Student: The target is a UbiC transcription regulator-associated domain-containing protein from Tenacibaculum. Each chain is numbered straight through from its first residue.
Target sequence: MKRQEIVEQPLFSKKCGHACLSMITGEDIIVIARKLQNYNELSLEKEIMWYLKDKGYNVKMVTKFEMSSDEIPNNSIVRIEDINENGHFVLKQNDVFKDPNIGIVKSYISRKRFTHYLELEL
Starting antibody, heavy and light variable domains: VH: QVQLVQSGAEVKKPGSSVKVSCKASGYFDGFNALNWVRQAPGQGLEWIGQIRPVSGRTNYNAKFQGRVTITVDKSTTTAYMELSSLRSEDTAVYFCAGPYQEFGDDANTYWGQGTTVTVSS VL: DIQMTQSPSSLSASVGDRVTITCKASQDILDSVAWYQQKPGKAPKFLIYYDGNKSWGVPDRFSGSGSGTDFTLTISSLQPEDFATYFCQQFLHKPRTFGQGTKLEIK

Here is the predicted structure of the unmutated complex.
Amino acid sequence: MKRQEIVEQPLFSKKCGHACLSMITGEDIIVIARKLQNYNELSLEKEIMWYLKDKGYNVKMVTKFEMSSDEIPNNSIVRIEDINENGHFVLKQNDVFKDPNIGIVKSYISRKRFTHYLELEL
Amino acid sequence: QVQLVQSGAEVKKPGSSVKVSCKASGYFDGFNALNWVRQAPGQGLEWIGQIRPVSGRTNYNAKFQGRVTITVDKSTTTAYMELSSLRSEDTAVYFCAGPYQEFGDDANTYWGQGTTVTVSS
Amino acid sequence: DIQMTQSPSSLSASVGDRVTITCKASQDILDSVAWYQQKPGKAPKFLIYYDGNKSWGVPDRFSGSGSGTDFTLTISSLQPEDFATYFCQQFLHKPRTFGQGTKLEIK
Repeated sequence: MKRQEIVEQPLFSKKCGHACLSMITGEDIIVIARKLQNYNELSLEKEIMWYLKDKGYNVKMVTKFEMSSDEIPNNSIVRIEDINENGHFVLKQNDVFKDPNIGIVKSYISRKRFTHYLELEL
Repeated sequence: QVQLVQSGAEVKKPGSSVKVSCKASGYFDGFNALNWVRQAPGQGLEWIGQIRPVSGRTNYNAKFQGRVTITVDKSTTTAYMELSSLRSEDTAVYFCAGPYQEFGDDANTYWGQGTTVTVSS
Repeated sequence: DIQMTQSPSSLSASVGDRVTITCKASQDILDSVAWYQQKPGKAPKFLIYYDGNKSWGVPDRFSGSGSGTDFTLTISSLQPEDFATYFCQQFLHKPRTFGQGTKLEIK
């Protein structure tokens, strides 16, 4: 169930994880950054998953390099990796990806790959 | 290789319209936005507006509201800026610019080469 | 609209000099500043964003600093290829606004 519009990260920031959390919890990005004491890139396990568990969400992390988009369940925070192994976080809901940097996309190009997702019970 | 390539120079009469194109190579949906910025001769840079290529959402500088239309054609990975009711003060070089951040540390704003628009009687 | 005011408007310096260009925002923009270099007849080149982050390929002699309303671009040892006009830009609010530019000329 969608309670929030897409939340965009600040331009040139590394707050894609904060934006994904904001879309789930409804909290402002800066509030999340202050609570996590991290205004830069978030880790999926140590920060994002922990934050959601602390908020009472049931979450399951799946690690599988080279998965297809169809394998990823809705209501998941998804890690996408570029050719240089740099990561970006997006939220999959309603069979689309809510990307805090570029908006709602249906797919990513072949130079991007999914590596992890954190499935939520919503 | 991400690149922005613009259409060629235009000479226009007052009261007419101009439509400048900006064709992107690389991952078009990877741009945060495509911005239009102009520079009159000997002057600084002035932001006209932007479009987000994925959603099609636009934002315009109020100075140009009502005279500017920014669009994208996803099938050709091309953005367009149309400025109507041209005046001599619209003579400028028009640039498209796209903020683009790799997932890692590297951010860049790619700029088109510019399109000279001359408005003269 | 947020006004960006650069100082100086022009500057003459010699190769090897340390050059400092300042930019003042009319309102608090946090750290949301970008710096561009523009050579005659060319598009601007993105140099620095936020508090000193460099775009790809920007030489180490370029640095940025500041927060709130006062921002500085420094070139630690001026090279012949640094002869250009430099602009600051705020990107916190829309419309995006640029400083009027600082023309750096070689003596």

Tutor: Every structure and outcome we discuss is computed: the effect of each sequence change is inferred from how a structure prediction model rates the interface, not from an experiment.

Student: The first candidate pairs heavy G30L, in CDR-H1, with light F91L, in CDR-L3. Heavy G30 has only slight contact with target I102, while light F91 packs against target L11 and F12. Say whether the pair raises binding.

Tutor: It does, by prediction, so both replacements enter the template. Light L91 keeps target L11 but gives up F12, and heavy L30 only grazes target R111. Nearby, light L30 now packs on target R34, light D31 on Y39, and light R96 forms a salt bridge with E8. A smaller side chain at light 91 may let the loop settle closer, but the two changes came together, so neither earns the credit alone.

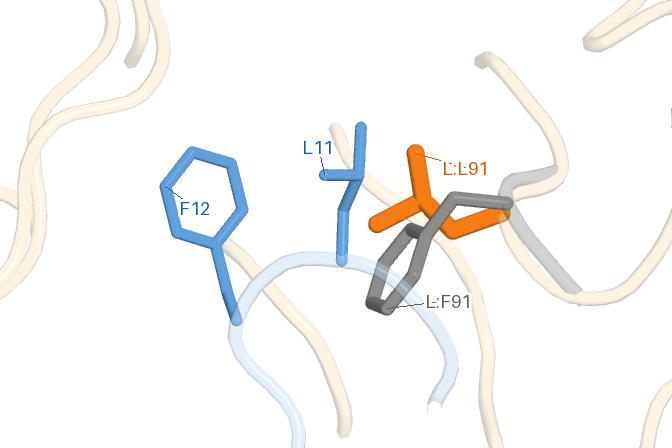
Close-up of light F91L, with the old side chain in gray, the new one in orange and target residues L11 and F12 in blue. In every panel, a dashed line is a polar contact in that particular model; the text follows the consensus of the predictions, so the two can differ.

Student: Next is heavy F31E, also in CDR-H1. The phenylalanine has no lasting contact with the target. Should this be considered a gain-of-binding variant?

Tutor: Yes, it is predicted to gain binding, and E31 joins the template. The glutamate packs on target I102 and I109, and its side chain hydrogen-bonds to the backbone of I109. Heavy N32 loses its hydrogen bond to target N101 in the exchange. A likely reason is that a polar, charged group finds partners here that a greasy ring could not.

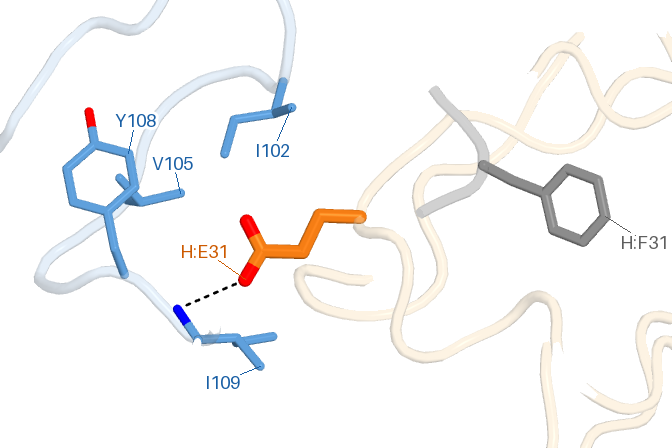
Close-up of heavy F31E, with target residues I102, V105, Y108 and I109.

Student: Now heavy A107Y in CDR-H3 together with light D28V in CDR-L1. Heavy A107 packs on target F12, and light D28 forms a salt bridge with target R34. Is this candidate worse at binding than the template?

Tutor: Yes, much worse in the prediction, so the template stays. The model can't place either new side chain with confidence. Valine has no charge to offer target R34, and tyrosine is far bulkier than alanine, so either change could plausibly hurt. The pair doesn't tell us which one does.

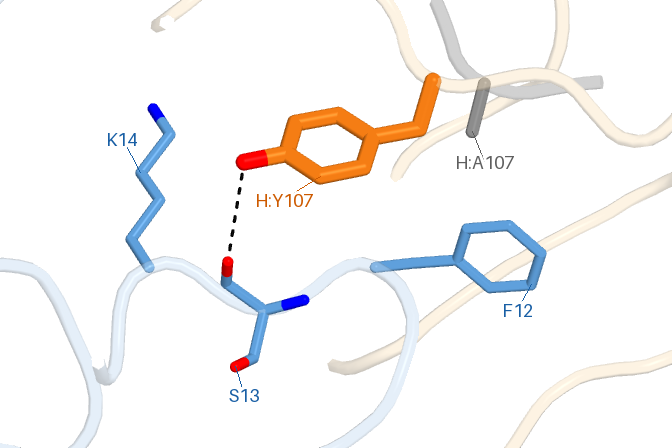
Close-up of heavy A107Y, with target residues F12, S13 and K14.

Student: Then heavy R57Y, in CDR-H2. In the template this arginine only brushes target I104, having lost its earlier salt bridge with E8. Summarise the binding consequence for the target.

Tutor: Unaltered binding, as modelled, and the replacement is not kept. Y57 packs on target R3, and heavy F103 picks up contact with target G87. The arginine was doing little at this point, so there was probably little to lose, and the new contacts don't register as a gain.

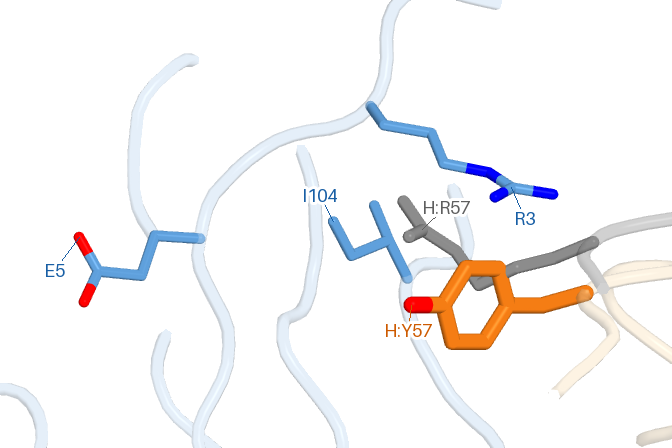
Close-up of heavy R57Y, with target residues R3, E5 and I104.

Student: Here heavy D29H, in CDR-H1, comes with heavy A107G. D29 makes slight contact with target I109, and A107 packs on target F12. Would swapping the template for this variant improve our hit?

Tutor: No, the prediction calls it a setback, and the template stands. Neither new residue holds a steady contact. Heavy E31 gains a salt bridge with target K112, yet heavy Q101 and light Y49 both lose their packing on target F12, and heavy P99 loses L11. Glycine has no side chain to cover F12, which may contribute, but the histidine change is mixed in.

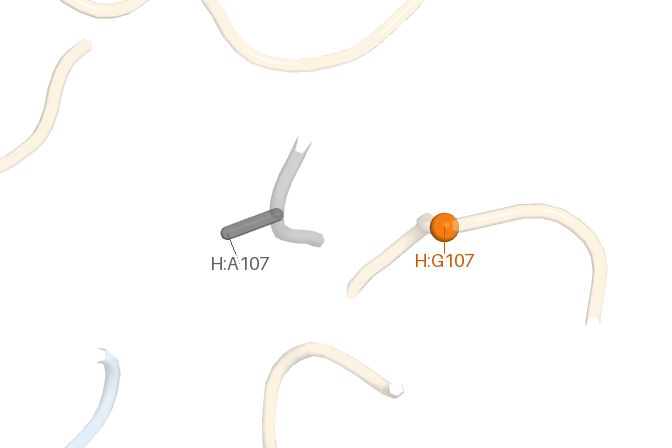
Close-up of heavy A107G, with no target residue close enough to be drawn.

Student: Light H93R, in CDR-L3, is next. The histidine sits near target D28 and I30 without much contact. Say whether it raises binding.

Tutor: It does, according to the model, and R93 goes into the template. The arginine forms a salt bridge with target D28. Since this is a single change, the gain belongs to it, and the pairing of opposite charges is the likely reason.

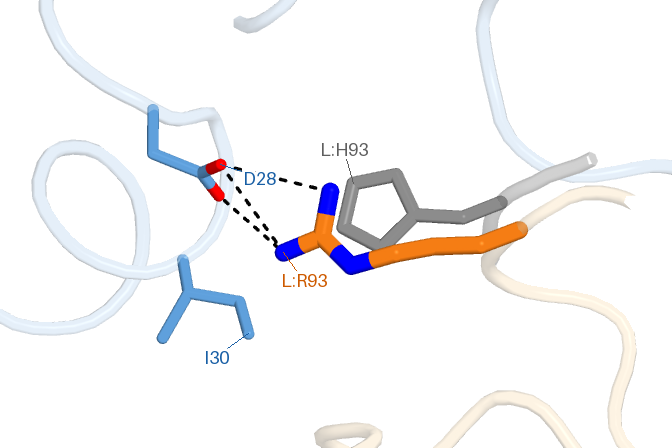
Close-up of light H93R, with target residues D28 and I30.

Student: What about light Y49W? This framework tyrosine packs on target F12. Should the variant be considered a gain-of-binding one?

Tutor: No, predicted binding is neutral, so Y49 remains. W49 still packs on target F12, and heavy Q101 gains a side-chain hydrogen bond to the backbone of F12. One aromatic ring probably stands in for the other.

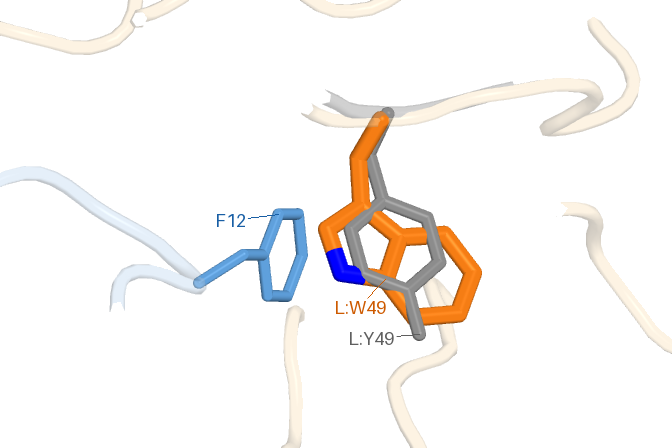
Close-up of light Y49W, with target residue F12.

Student: Back to light 91 with L91W. The leucine packs on target L11, and its backbone hydrogen-bonds with the backbone of L11. Is this variant worse at binding than the template?

Tutor: Yes, far worse by prediction, and the leucine stays. W91 touches both target L11 and F12, but the backbone hydrogen bond is gone. So are the contacts of light L92 with target P10 and of light R96 with L11. The tryptophan is probably too bulky, forcing its neighbors out of place.

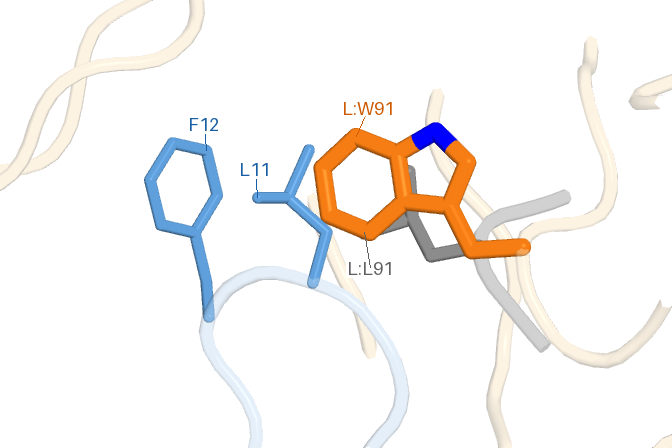
Close-up of light L91W, with target residues L11 and F12.

Student: Light L91T then, joined by heavy Q101R in CDR-H3. Q101 packs on target F12, and L91 has the contacts you just described. Summarise the binding consequence.

Tutor: Unaltered binding is expected, and the template doesn't change. T91 keeps the backbone hydrogen bond with target L11 and packs on both L11 and F12. Heavy R101 leaves F12 and sits near target K14, a like charge. Threonine's modest size may explain why it is tolerated, although one change could be masking the other.

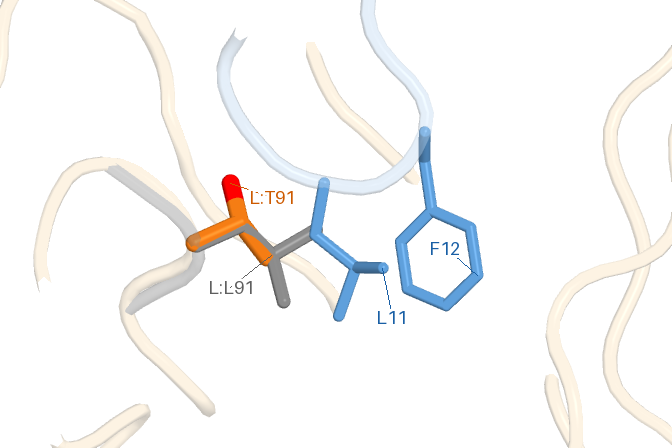
Close-up of light L91T, with target residues L11 and F12.

Student: The next candidate combines heavy V54L, in CDR-H2, with light S32D, in CDR-L1. V54 has no steady contact in the template, and S32 lightly touches target P10 and K15. Would the swap improve our hit?

Tutor: No, it is a predicted setback, and neither replacement is kept. D32 does pack on target P10 and form a salt bridge with K15, while L54 still reaches nothing. Elsewhere, light D28 loses target I30, light Y49 loses F12 and light L92 loses P10. Those losses may outweigh the new salt bridge, but the pair can't be separated.

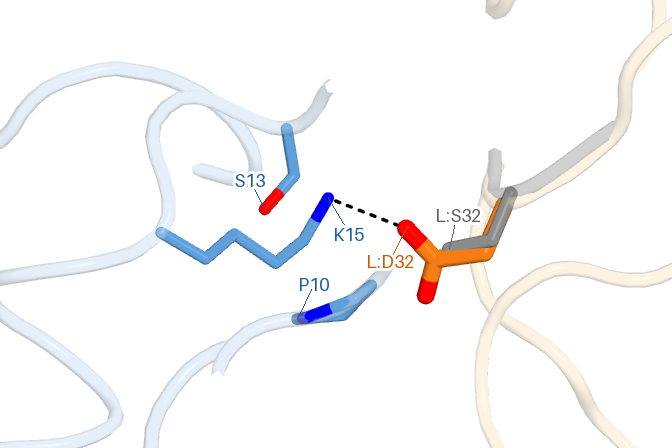
Close-up of light S32D, with target residues P10, S13 and K15.

Student: Heavy D105Q, in CDR-H3, removes a negative charge that has no steady partner in the template. Say whether it raises binding.

Tutor: It doesn't; binding is predicted to be flat, and D105 stays. Q105 has no steady contact either, which fits the result. Some light-chain contacts with target L11, P10 and A33 drop out, without a visible cost.

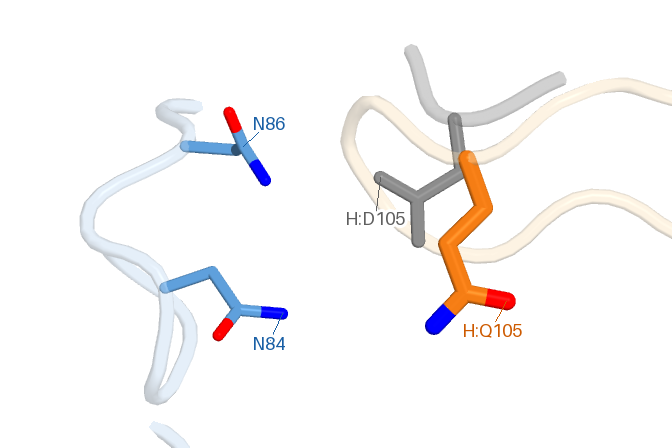
Close-up of heavy D105Q, with target residues N84 and N86.

Student: Heavy L30K puts a positive charge where the template's leucine has no steady contact. Should it be considered a gain-of-binding variant?

Tutor: No, it is modelled as neutral, and L30 is retained. K30 finds no steady partner. Heavy R52 gains a hydrogen bond to the backbone of target I102, while light D28 loses I30. The side chain at heavy 30 probably matters little.

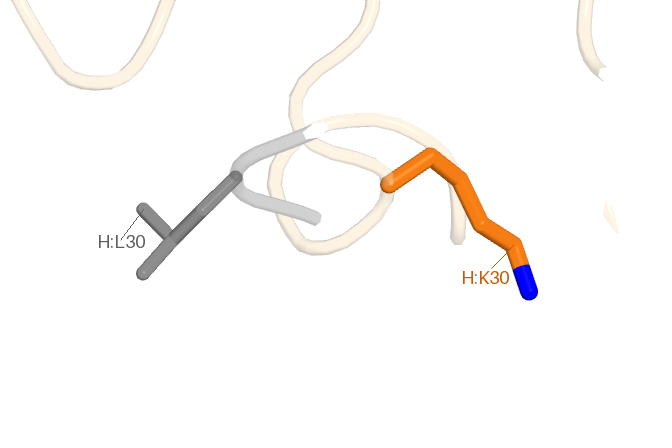
Close-up of heavy L30K, with no target residue close enough to be drawn.

Student: Heavy E31Y returns an aromatic ring to that position. In the template, E31 packs on target I102 and forms a salt bridge with K112. Is the variant worse than the template?

Tutor: Yes, worse by prediction, so E31 stays. Y31 holds no steady contact. Heavy R52 and light R96 both strengthen their contact with target E8, but that doesn't make up the difference. Tyrosine can't offer K112 a negative charge, which is the likely reason.

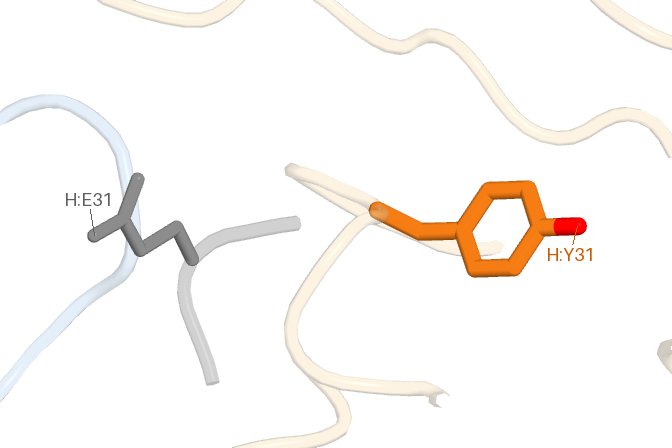
Close-up of heavy E31Y, with no target residue close enough to be drawn.

Student: Light Y50K, in CDR-L2, replaces a tyrosine that packs on target L11, F12 and S13 and hydrogen-bonds to the backbone of L11. Summarise the consequence.

Tutor: Reduced binding, the model predicts, and Y50 is kept. K50 has no steady contact. Heavy E31 and Q101 gain hydrogen bonds to the target backbone, but not enough to compensate. A charged lysine is probably a poor substitute for an aromatic ring on this greasy surface.

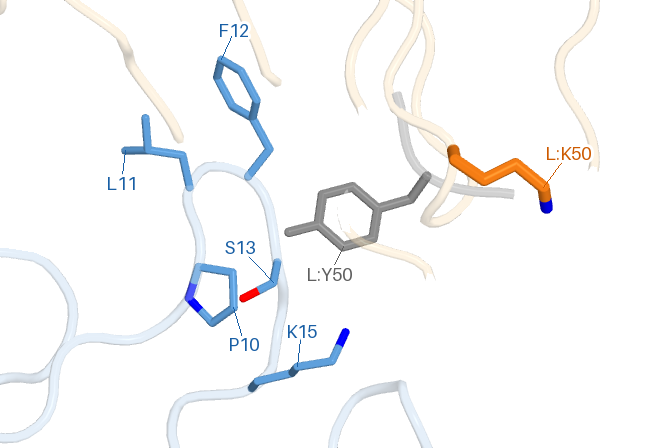
Close-up of light Y50K, with target residues P10, L11, F12, S13 and K15.

Student: Last, light S32I. The serine lightly touches target P10 and K15. Would this swap improve our hit?

Tutor: No, a large setback is predicted, and S32 stays. I32 actually packs on target P10 and K15, so its own contacts don't explain the result. Light D28, L30 and L91 each lose a contact, which hints that the extra bulk disturbs the surrounding loops.

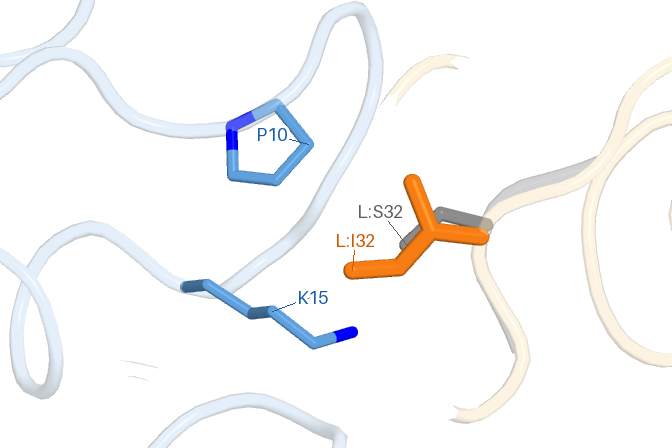
Close-up of light S32I, with target residues P10 and K15.

Student: So which design finishes as the best?

Tutor: The template carrying heavy G30L and F31E with light F91L and H93R. It is predicted to bind far better than the start.
Final design: VH: QVQLVQSGAEVKKPGSSVKVSCKASGYFDLENALNWVRQAPGQGLEWIGQIRPVSGRTNYNAKFQGRVTITVDKSTTTAYMELSSLRSEDTAVYFCAGPYQEFGDDANTYWGQGTTVTVSS VL: DIQMTQSPSSLSASVGDRVTITCKASQDILDSVAWYQQKPGKAPKFLIYYDGNKSWGVPDRFSGSGSGTDFTLTISSLQPEDFATYFCQQLLRKPRTFGQGTKLEIK

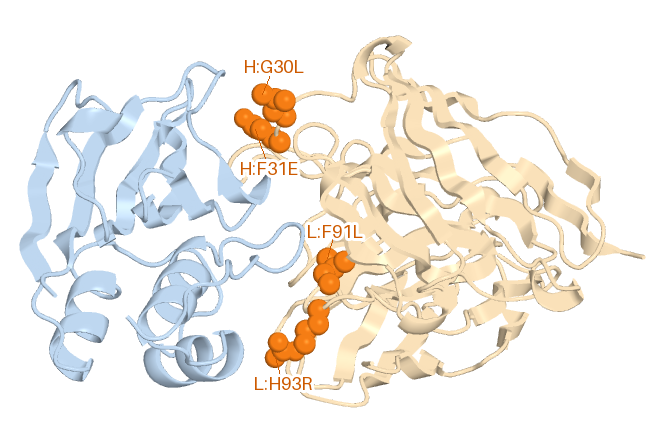
The whole final complex, with the target in pale blue, the binder in pale orange and the side chains that differ from the start as orange spheres.

Student: What does this target want from a binder?

Tutor: The predictions favor a greasy, partly aromatic cradle for target L11 and F12. Light Y50 is central to it, and lysine there costs binding. Light 49 accepts tyrosine or tryptophan. Light 91 suits a modest side chain: tryptophan is strongly disfavored, while threonine was only tried alongside another change.

Around that cradle, charges should be matched. An acid at heavy 31 suits target K112, and both aromatics tried there do worse. A base at light 93 suits target D28. Heavy R52 and light K94 pair with target E8 in the final model, though neither was varied.

Keep light 32 small, since isoleucine is strongly disfavored and aspartate appeared in a losing pair. Alanine is the cautious choice at heavy 107, and aspartate at light 28, but their replacements were only tested in pairs. Heavy 30, 57 and 105 look tolerant, so they offer little to gain from the changes tried.